Client: The target is a DUF2059 domain-containing protein from an Acidobacteriota bacterium.

Target sequence: MKDRRLRLIALLFVLLTTHAAISGQPSPTANTAASRQDVLKLFKVMHIHDQMRSVMNSMTKQQSALVHETMKKRYPQMPEERLEQFDAMMEEGIKDFPVDAIIDDLIPVYQKHLTRTDVSAMKVFYSSPTGQKLLREMPAMTEESMQLSYGRMQKQMAAMMERMQKMMKEEELNRKAPPKPPAKPDSQ

Starting binder: DSDDLKKELKRLLKELFKLRKNGSTEGFLLIMEVFREIMIIFIILKDNDDDDDDDEDLEEMMRKLIREFLFYLFSSFFSVFHRFQFFTF

The two are predicted to dock like this:
């Protein structure tokens, strides 16, 4: 309900669309525009729904595993219940994340910028052996590209990482303060 | 003070989202690391917190962080998927 939540939602929609091609022609004639069915068939040939669901699940599991590894190394006295609560919240989040609906919401954007002929040519390519190979290799190519760019961003992120480390040190010192009993929530 | 900590966490989230706006997939693994560190901070704060009212606020903030993380994942991989798709022709 705060303005910042609306800004975050709007920022996510901008991020989802920032890489789309922008046409000077907002709306071709109906005879040349791709239909919704044309775009859905293209998405089916590209396996876009399955690919995105698989990546979301795989990367979420990897993120959770790295949180667990880090917590066990840095805070070995952390009650396992806290990690189980985190896992439940991550599982709830991914279960409720509407991968297919978000992809389907982009169909009108494809229709606005692509003709029926454009979509047909794309379907022909992605149905070919080379197109199918590209789709199979795309996750690995993406991961390798991300690894190559890691070092370039470290300077830009350094100030934020330093502040987070300061916050964690301050919270770690508060956990180790001996004179107060720990604040255990009513667990059950 | 828990209100001060919540304000600082909200400020860190705002800065993280600004960095996302300027980066494509170039800083993906580093931004994922930042999300992990913030998730860890929330876990630690929840364990340290004596006040049940603050626990509910921290849980809501964690759920929002997870949603933002999931949108970032989606945007990052969908954006790369589109880039390969349109630049191979």
């Amino acid at each position: 309900m705060k303005d910042r939540r609306l800004r975050l939602i709007a920022l996510l929609f901008v991020l989802l669309t920032t890489h789309a091609a922008i046409s000077g022609q907002p709306s071709p004639t109906a005879n040349t525009a791709a239909s919704r069915q044309d775009v859905l068939k293209l998405f089916k040939v590209m396996h876009i729904h399955d690919q995105m669901r698989s990546v979301m699940n795989s990367m979420t599991k990897q993120q959770s595993a790295l949180v667990h590894e880090t917590m066990k190394k840095r805070y070995p006295q952390m009650p396992e219940e806290r990690l189980e609560q985190f896992d439940a919240m991550m599982e709830e989040g991914i279960k409720d994340f509407p991968v297919d609906a978000i992809i389907d919401d982009l169909i009108p954007v494809y229709q606005k910028h692509l003709t029926r002929t454009d979509v047909s040519a794309m379907k022909v390519f992605y149905s070919s052996p080379t197109g199918q190979k590209l789709l199979r290799e795309m996750p690995a190519m993406t991961e390798e590209s991300m690894q190559l760019s890691y070092g370039r961003m470290q300077k830009q992120m350094a100030a934020m990482m330093e502040r987070m480390q300061k916050m964690m040190k301050e919270e770690e010192l508060n956990r180790k303060a001996p004179p107060k009993p720990p604040a255990k929530p009513d667990s059950q | 003070d828990s209100d001060d900590l919540k304000k600082e966490l909200k400020r860190l989230l705002k800065e993280l989202f600004k960095l996302r706006k300027n980066g494509s997939t170039e800083g993906f693994l580093l931004i994922m690391e930042v999300f992990r560190e913030i998730m860890i901070i929330f876990i630690i704060l929840k364990d340290n917190d004596d006040d049940d009212d603050d626990d509910e606020d921290l849980e809501e903030m964690m759920r929002k962080l997870i949603r933002e993380f999931l949108f970032y994942l989606f945007s990052s991989f969908f954006s790369v998927f589109h880039r390969f798709q349109f630049f191979t022709f």

Consultant: Every structure and binding effect discussed here is predicted by computation, not measured.

Client: The first candidate makes the binder substitutions Ser24→Asp and Glu26→Lys. Ser24 has no lasting target contact, while Glu26 rests against the target's Ser149 and Met153. What happens?

Consultant: Predicted binding is about the same, so the starting design remains the reference. The binder shifts, and Lys26 keeps the target's Ser149 but sits near the like-charged Arg152. Asp24 stays out of contact.

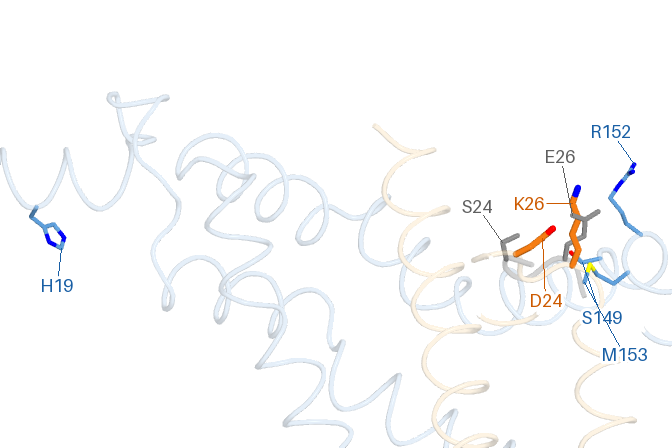
Glu26→Lys and Ser24→Asp with target Ser149, Arg152 and Met153, showing old side chains in gray, new ones in orange and target residues in blue. Only one of the repeated predictions is pictured each time, with dashes for its possible hydrogen bonds; only those that persist from model to model count as bonds in the text.

Client: What about Phe28→Tyr with Arg36→Leu? Phe28 touches the target's Met59 and Met146; Arg36 hydrogen-bonds to its Gln63 and lies along Leu66 and Val67.

Consultant: This candidate is predicted to bind far more weakly. In a shifted pose, Tyr28 trades the methionines for a hydrogen bond to target Gln63, and Leu36 moves to target Met157. Either substitution could be unsettling the binder's second helix.

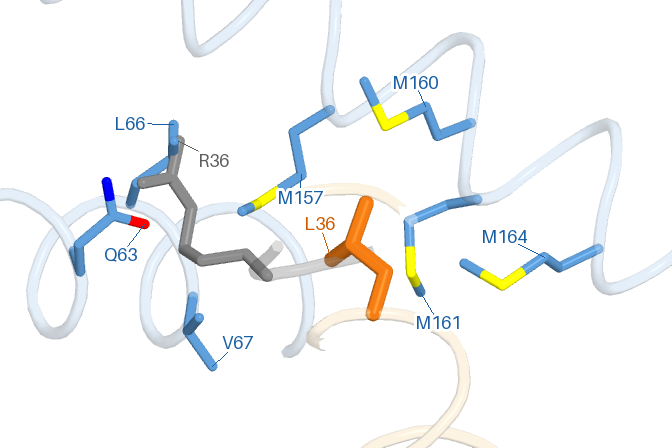
Arg36→Leu with target Gln63, Leu66, Val67 and Met157.

Client: And Leu12→Ile with Glu37→Gln? Leu12 meets the target's Arg163, Met164 and Met167; Glu37 touches Met164 and forms a salt bridge with Arg74.

Consultant: The pair is expected to make little difference. Ile12 retains only target Met164. Gln37 hydrogen-bonds to target Arg74 and adds Met168, so a neutral polar partner may suffice there.

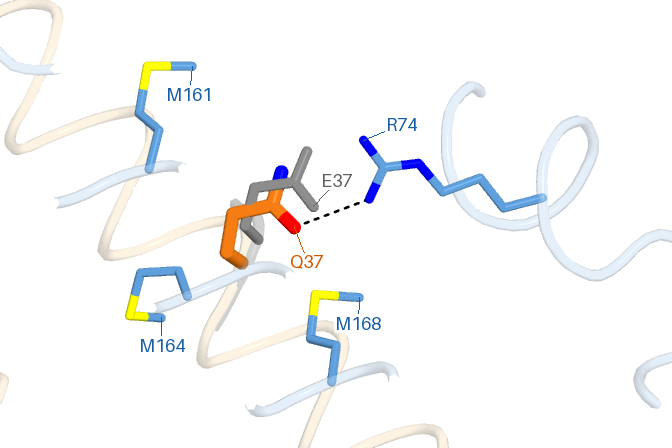
Glu37→Gln with target Arg74, Met164 and Met168.

Client: How do Leu16→Lys and Lys21→Pro fare? Leu16 leans on the target's Met160, and Lys21 has no regular partner.

Consultant: They are level with the reference by the score. Lys16 leaves the methionine and lies near the target's positive Arg163, while Pro21 stays free. This part of the first helix probably contributes little.

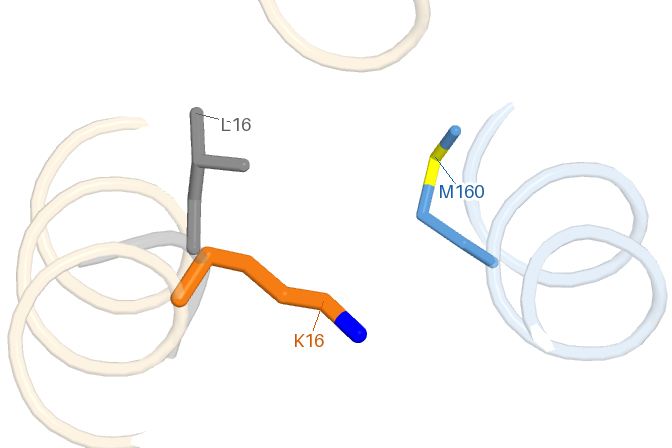
Leu16→Lys with target Met160.

Client: Consider Phe69→Gln and Phe74→Ala, in the third helix. Phe69 contacts the target's Thr60, Gln63 and Met90; Phe74 sits among its Met52, Met56, Phe97, Val99, Ile102 and Ile103.

Consultant: That candidate is expected to be a stronger binder and becomes the reference. Gln69 has no steady partner, and Ala74 keeps only target Phe97. The binder resettles, bringing its Met32 against target Gln63 and its Phe71 against target Pro98. Removing bulk may let the helices seat better, though neither substitution can be credited alone.

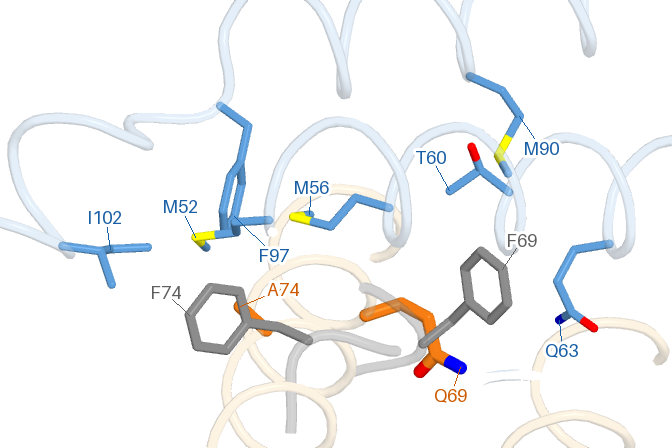
Phe74→Ala and Phe69→Gln with target Met52, Met56, Gln63, Met90 and Phe97.

Client: With those kept, what of Lys7→Ser and Phe87→Tyr? Lys7 is clear of the target, and Phe87 touches the target's Leu15.

Consultant: Binding is predicted to stay much as it is. Neither new residue holds a contact, which suggests that the Leu15 contact is dispensable.

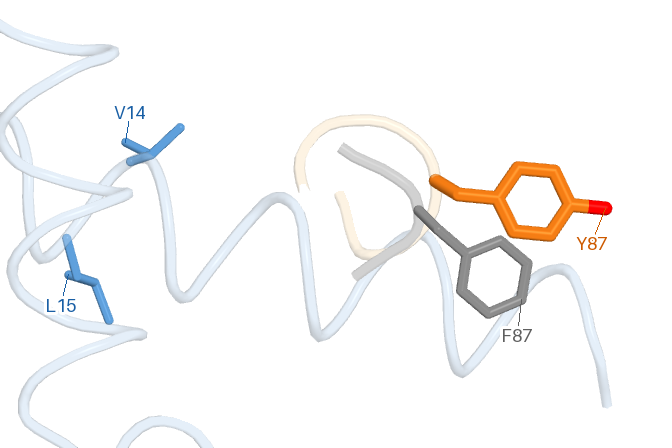
Phe87→Tyr with target Val14 and Leu15.

Client: Take Leu12→Tyr with Phe81→His. Leu12 now touches only the target's Met164, and Phe81 nestles against its Met46, Gln51 and Met138.

Consultant: Together they are expected to hurt. The pose shifts, with Tyr12 spanning target Met160, Met161 and Met164. His81 hydrogen-bonds to target Gln51 and keeps Met138 but loses Met46. A polar ring may suit this oily patch less well, or the larger tyrosine may displace the binder.

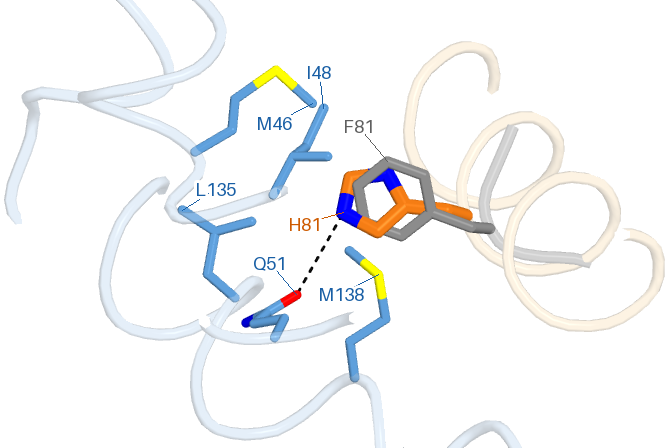
Phe81→His with target Met46, Gln51 and Met138.

Client: What do Leu29→Pro and Gln85→His do? Leu29 lies against the target's Tyr150, and Gln85 against its Tyr126 and Met138.

Consultant: The result is predicted to bind more tightly, and both substitutions enter the reference. Pro29 has no steady contact. His85 keeps both target partners, adds Met46 and hydrogen-bonds to Tyr126. A ring offering both packing and a polar bond plausibly suits that site, although the proline may also contribute.

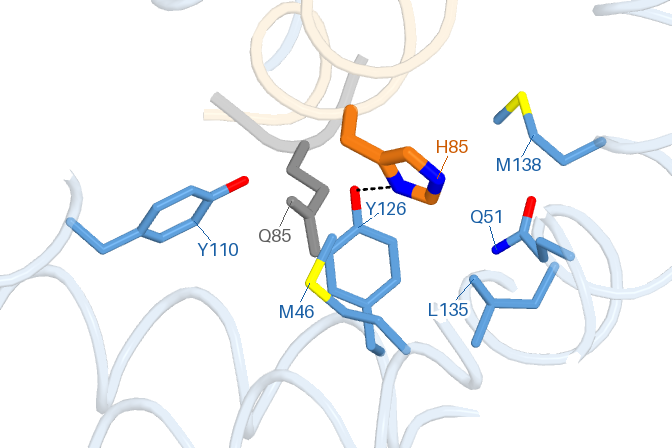
Gln85→His with target Met46, Tyr126 and Met138.

Client: How about Asp47→Leu with His82→Ile? Asp47 touches the target's Met78 and forms a salt bridge with its Arg82; the binder's His82 hydrogen-bonds to target Tyr110.

Consultant: This is inferior by the score. Leu47 touches target Met78, Pro79 and Arg82 but cannot pair charges. Ile82 leaves Tyr110 for target Phe13, Leu16 and Thr17. The extra nonpolar contact apparently fails to replace the polar interactions.

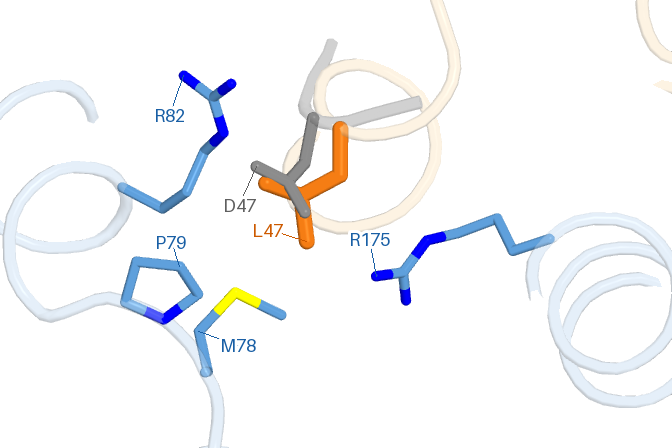
Asp47→Leu with target Met78, Pro79 and Arg82.

Client: And Phe35→Ile with Ile40→Val? Phe35 reaches the target's Met90, and Ile40 its Thr70 and Met71.

Consultant: Expect a weaker binder. Val40 preserves both contacts, whereas Ile35 loses Met90 and only grazes target Gln63. The missing aromatic ring seems the likelier cause.

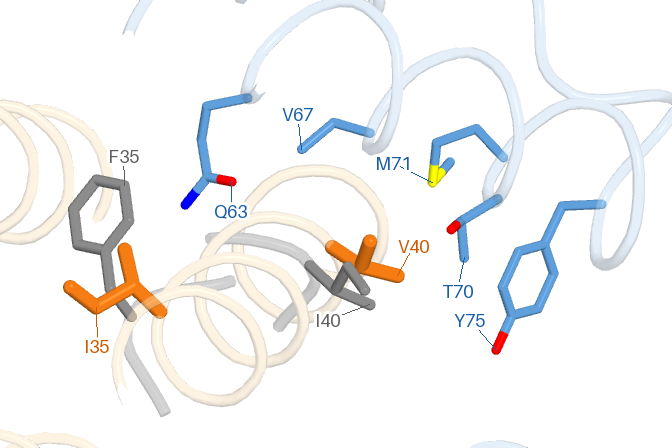
Ile40→Val and Phe35→Ile with target Gln63, Thr70 and Met71.

Client: Suppose we combine Arg36→Phe and Asp47→Thr. Arg36 still lies along the target's Gln63, Leu66 and Val67, and Asp47 beside its Met78 and Arg82.

Consultant: That is expected to hurt badly. Phe36 covers target Leu66, Val67 and Thr70 without the Gln63 hydrogen bond, and Thr47 keeps only Met78. Both the Arg82 salt bridge and the one from binder Glu37 to target Arg74 disappear, which may explain the drop.

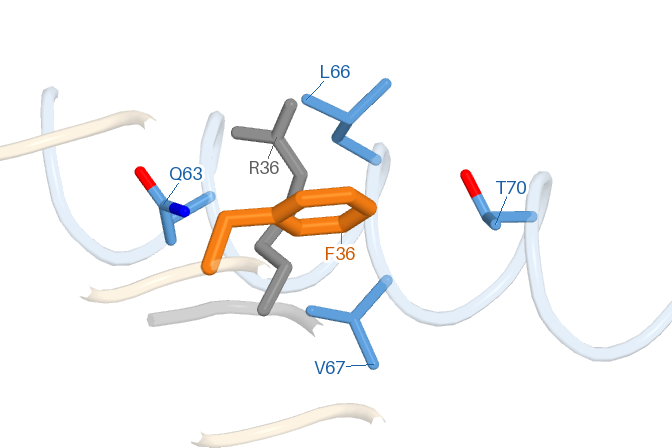
Arg36→Phe with target Gln63, Leu66, Val67 and Thr70.

Client: What if Arg36→Gly accompanies Ile40→Val? The old side chains cover the target's Gln63, Leu66 and Val67, and its Thr70 and Met71, respectively.

Consultant: Predicted binding is essentially unchanged. Gly36 merely brushes the target, but Val40 adds target Val67 and the binder's Gln69 picks up a hydrogen bond to target Gln63. Arginine therefore looks replaceable, perhaps when another residue satisfies Gln63. Binder Phe35 also loses target Met90 here, so that contact alone cannot explain the Ile35 result.

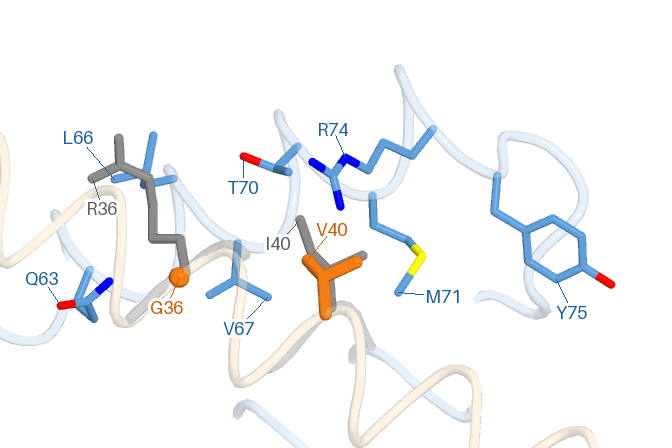
Ile40→Val and Arg36→Gly with target Gln63, Val67, Thr70 and Met71.

Client: Where do Ala74→Pro and Phe89→Leu lead? Ala74 touches the target's Met56 and Phe97, and Phe89, at the binder's tip, its Phe125 and Tyr126.

Consultant: To a candidate that is far inferior by the score. The pose moves, neither new residue holds a contact, and binder Leu73 and Phe77 lose target partners. Proline probably distorts the third helix, and the lost aromatic packing at the tip may add to the cost.

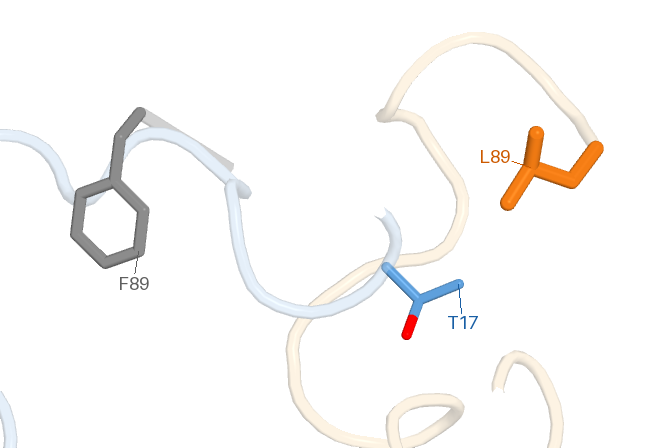
Phe89→Leu with target Thr17.

Client: What about Phe35→Gln with His85→Asn? Phe35 rests on the target's Met90; His85 touches its Met46, Tyr126 and Met138, hydrogen-bonding to the tyrosine.

Consultant: The prediction is for weaker binding. Asn85 preserves all of histidine's contacts, while Gln35 just skims target Gln63. As with isoleucine, suspicion falls on losing the ring at binder position 35, though the substitution is not isolated.

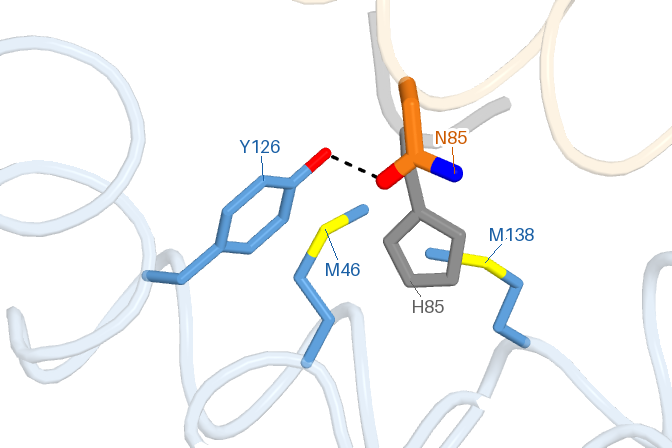
His85→Asn with target Met46, Tyr126 and Met138.

Client: And Asp49→Pro with His85→Asp? Asp49 has no stable contact, while His85 occupies that same site by the target's Tyr126.

Consultant: These are expected to hurt. The binder shifts, and neither new residue engages the target. A negative charge is probably unwelcome between the target's methionines, and proline could also disturb the second helix.

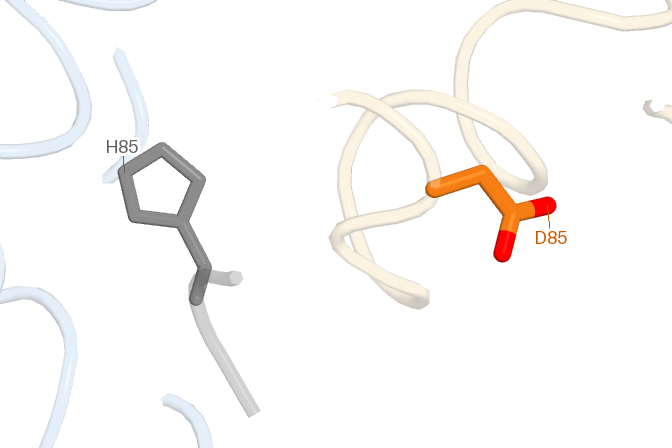
His85→Asp, with no target residue near enough to draw.

Client: How do Met32→Gln and Ile44→Val compare? Met32 touches the target's Gln63 and makes a backbone hydrogen bond to it; Ile44 meets target Tyr75.

Consultant: By the score, it is a tie. Gln32 keeps both interactions, as one might expect when the bond uses backbone atoms. Val44 retains target Tyr75 and adds Met71, so a smaller nonpolar group seems adequate.

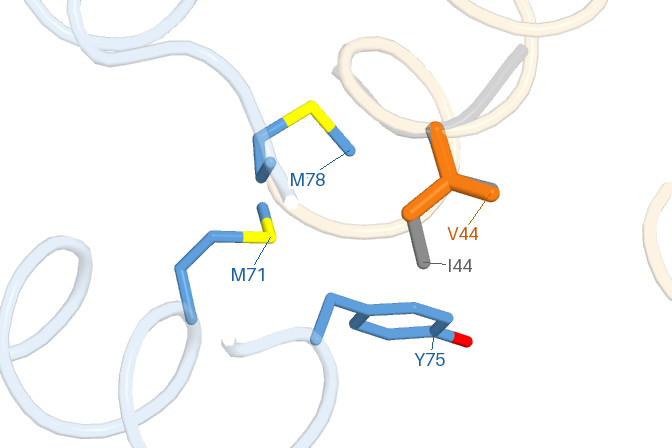
Ile44→Val with target Met71 and Tyr75.

Client: What of Ile43→Leu with Asp47→Glu? Ile43 contacts the target's Met71, Met78 and Phe86, and Asp47 pairs with its Arg82.

Consultant: This candidate is predicted to bind about as tightly as the reference. Leu43 keeps target Met71 and Phe86, exchanging Met78 for Arg82. Glu47 preserves the salt bridge, unlike leucine or threonine, which suggests that charge matters more than length here.

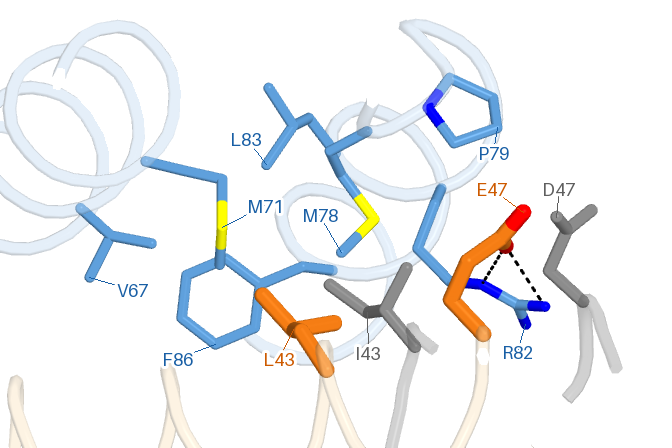
Ile43→Leu and Asp47→Glu with target Met71, Met78, Arg82 and Phe86.

Client: And Met39→Gln with Phe78→Trp? Met39 touches the target's Phe86, and Phe78 fits among its Ile48, Met52, Ile102 and Leu106.

Consultant: It is expected to be a weaker binder. Gln39 keeps target Phe86 and adds Val67, while Trp78 loses Ile102. An amide on a nonpolar surface or an oversized ring could be responsible; the contacts do not settle which.

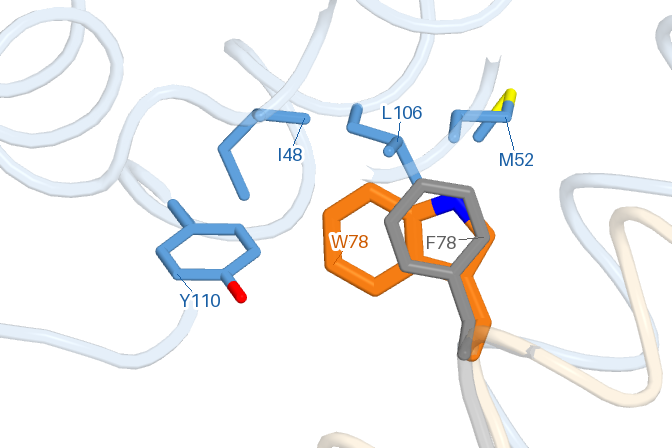
Phe78→Trp with target Ile48, Met52 and Leu106.

Client: Which design comes out best, and what does this target want?

Consultant: The best carries Phe69→Gln, Phe74→Ala, Leu29→Pro and Gln85→His. It is predicted to bind more tightly than the start, with a confidently modelled interface.

Final binder: DSDDLKKELKRLLKELFKLRKNGSTEGFPLIMEVFREIMIIFIILKDNDDDDDDDEDLEEMMRKLIREQLFYLASSFFSVFHRFHFFTF

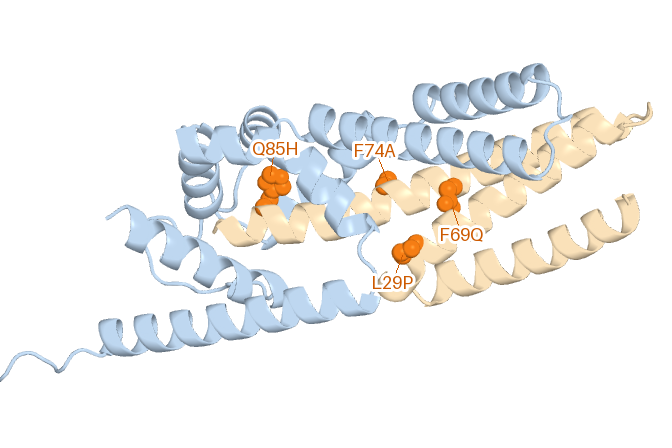
The final complex, with the target in pale blue, the binder in pale orange and the substituted side chains as orange spheres.

Consultant: The predictions favor nonpolar side chains from the binder's second and third helices against the target's methionine-rich surface. Binder Phe28, Phe35, Met39, Ile40, Ile43 and Ile44 line one helix; Leu70, Phe71, Leu73, Phe77, Phe78, Phe81 and Phe84 line the other, with Phe89 at the tip. Bigger is not always better, since the favored design has alanine at 74 and glutamine at 69.

They also favor well-placed polar partners: an acid at binder position 47 for target Arg82, histidines at 82 and 85 for target Tyr110 and Tyr126, and a hydrogen-bonding partner for target Gln63. Because every substitution comes paired with another, the cautions are inferences: avoid bulky nonpolar groups at binder position 36, losing the ring at 35, tryptophan at 78, a negative charge at 85, and proline in the middle of the third helix.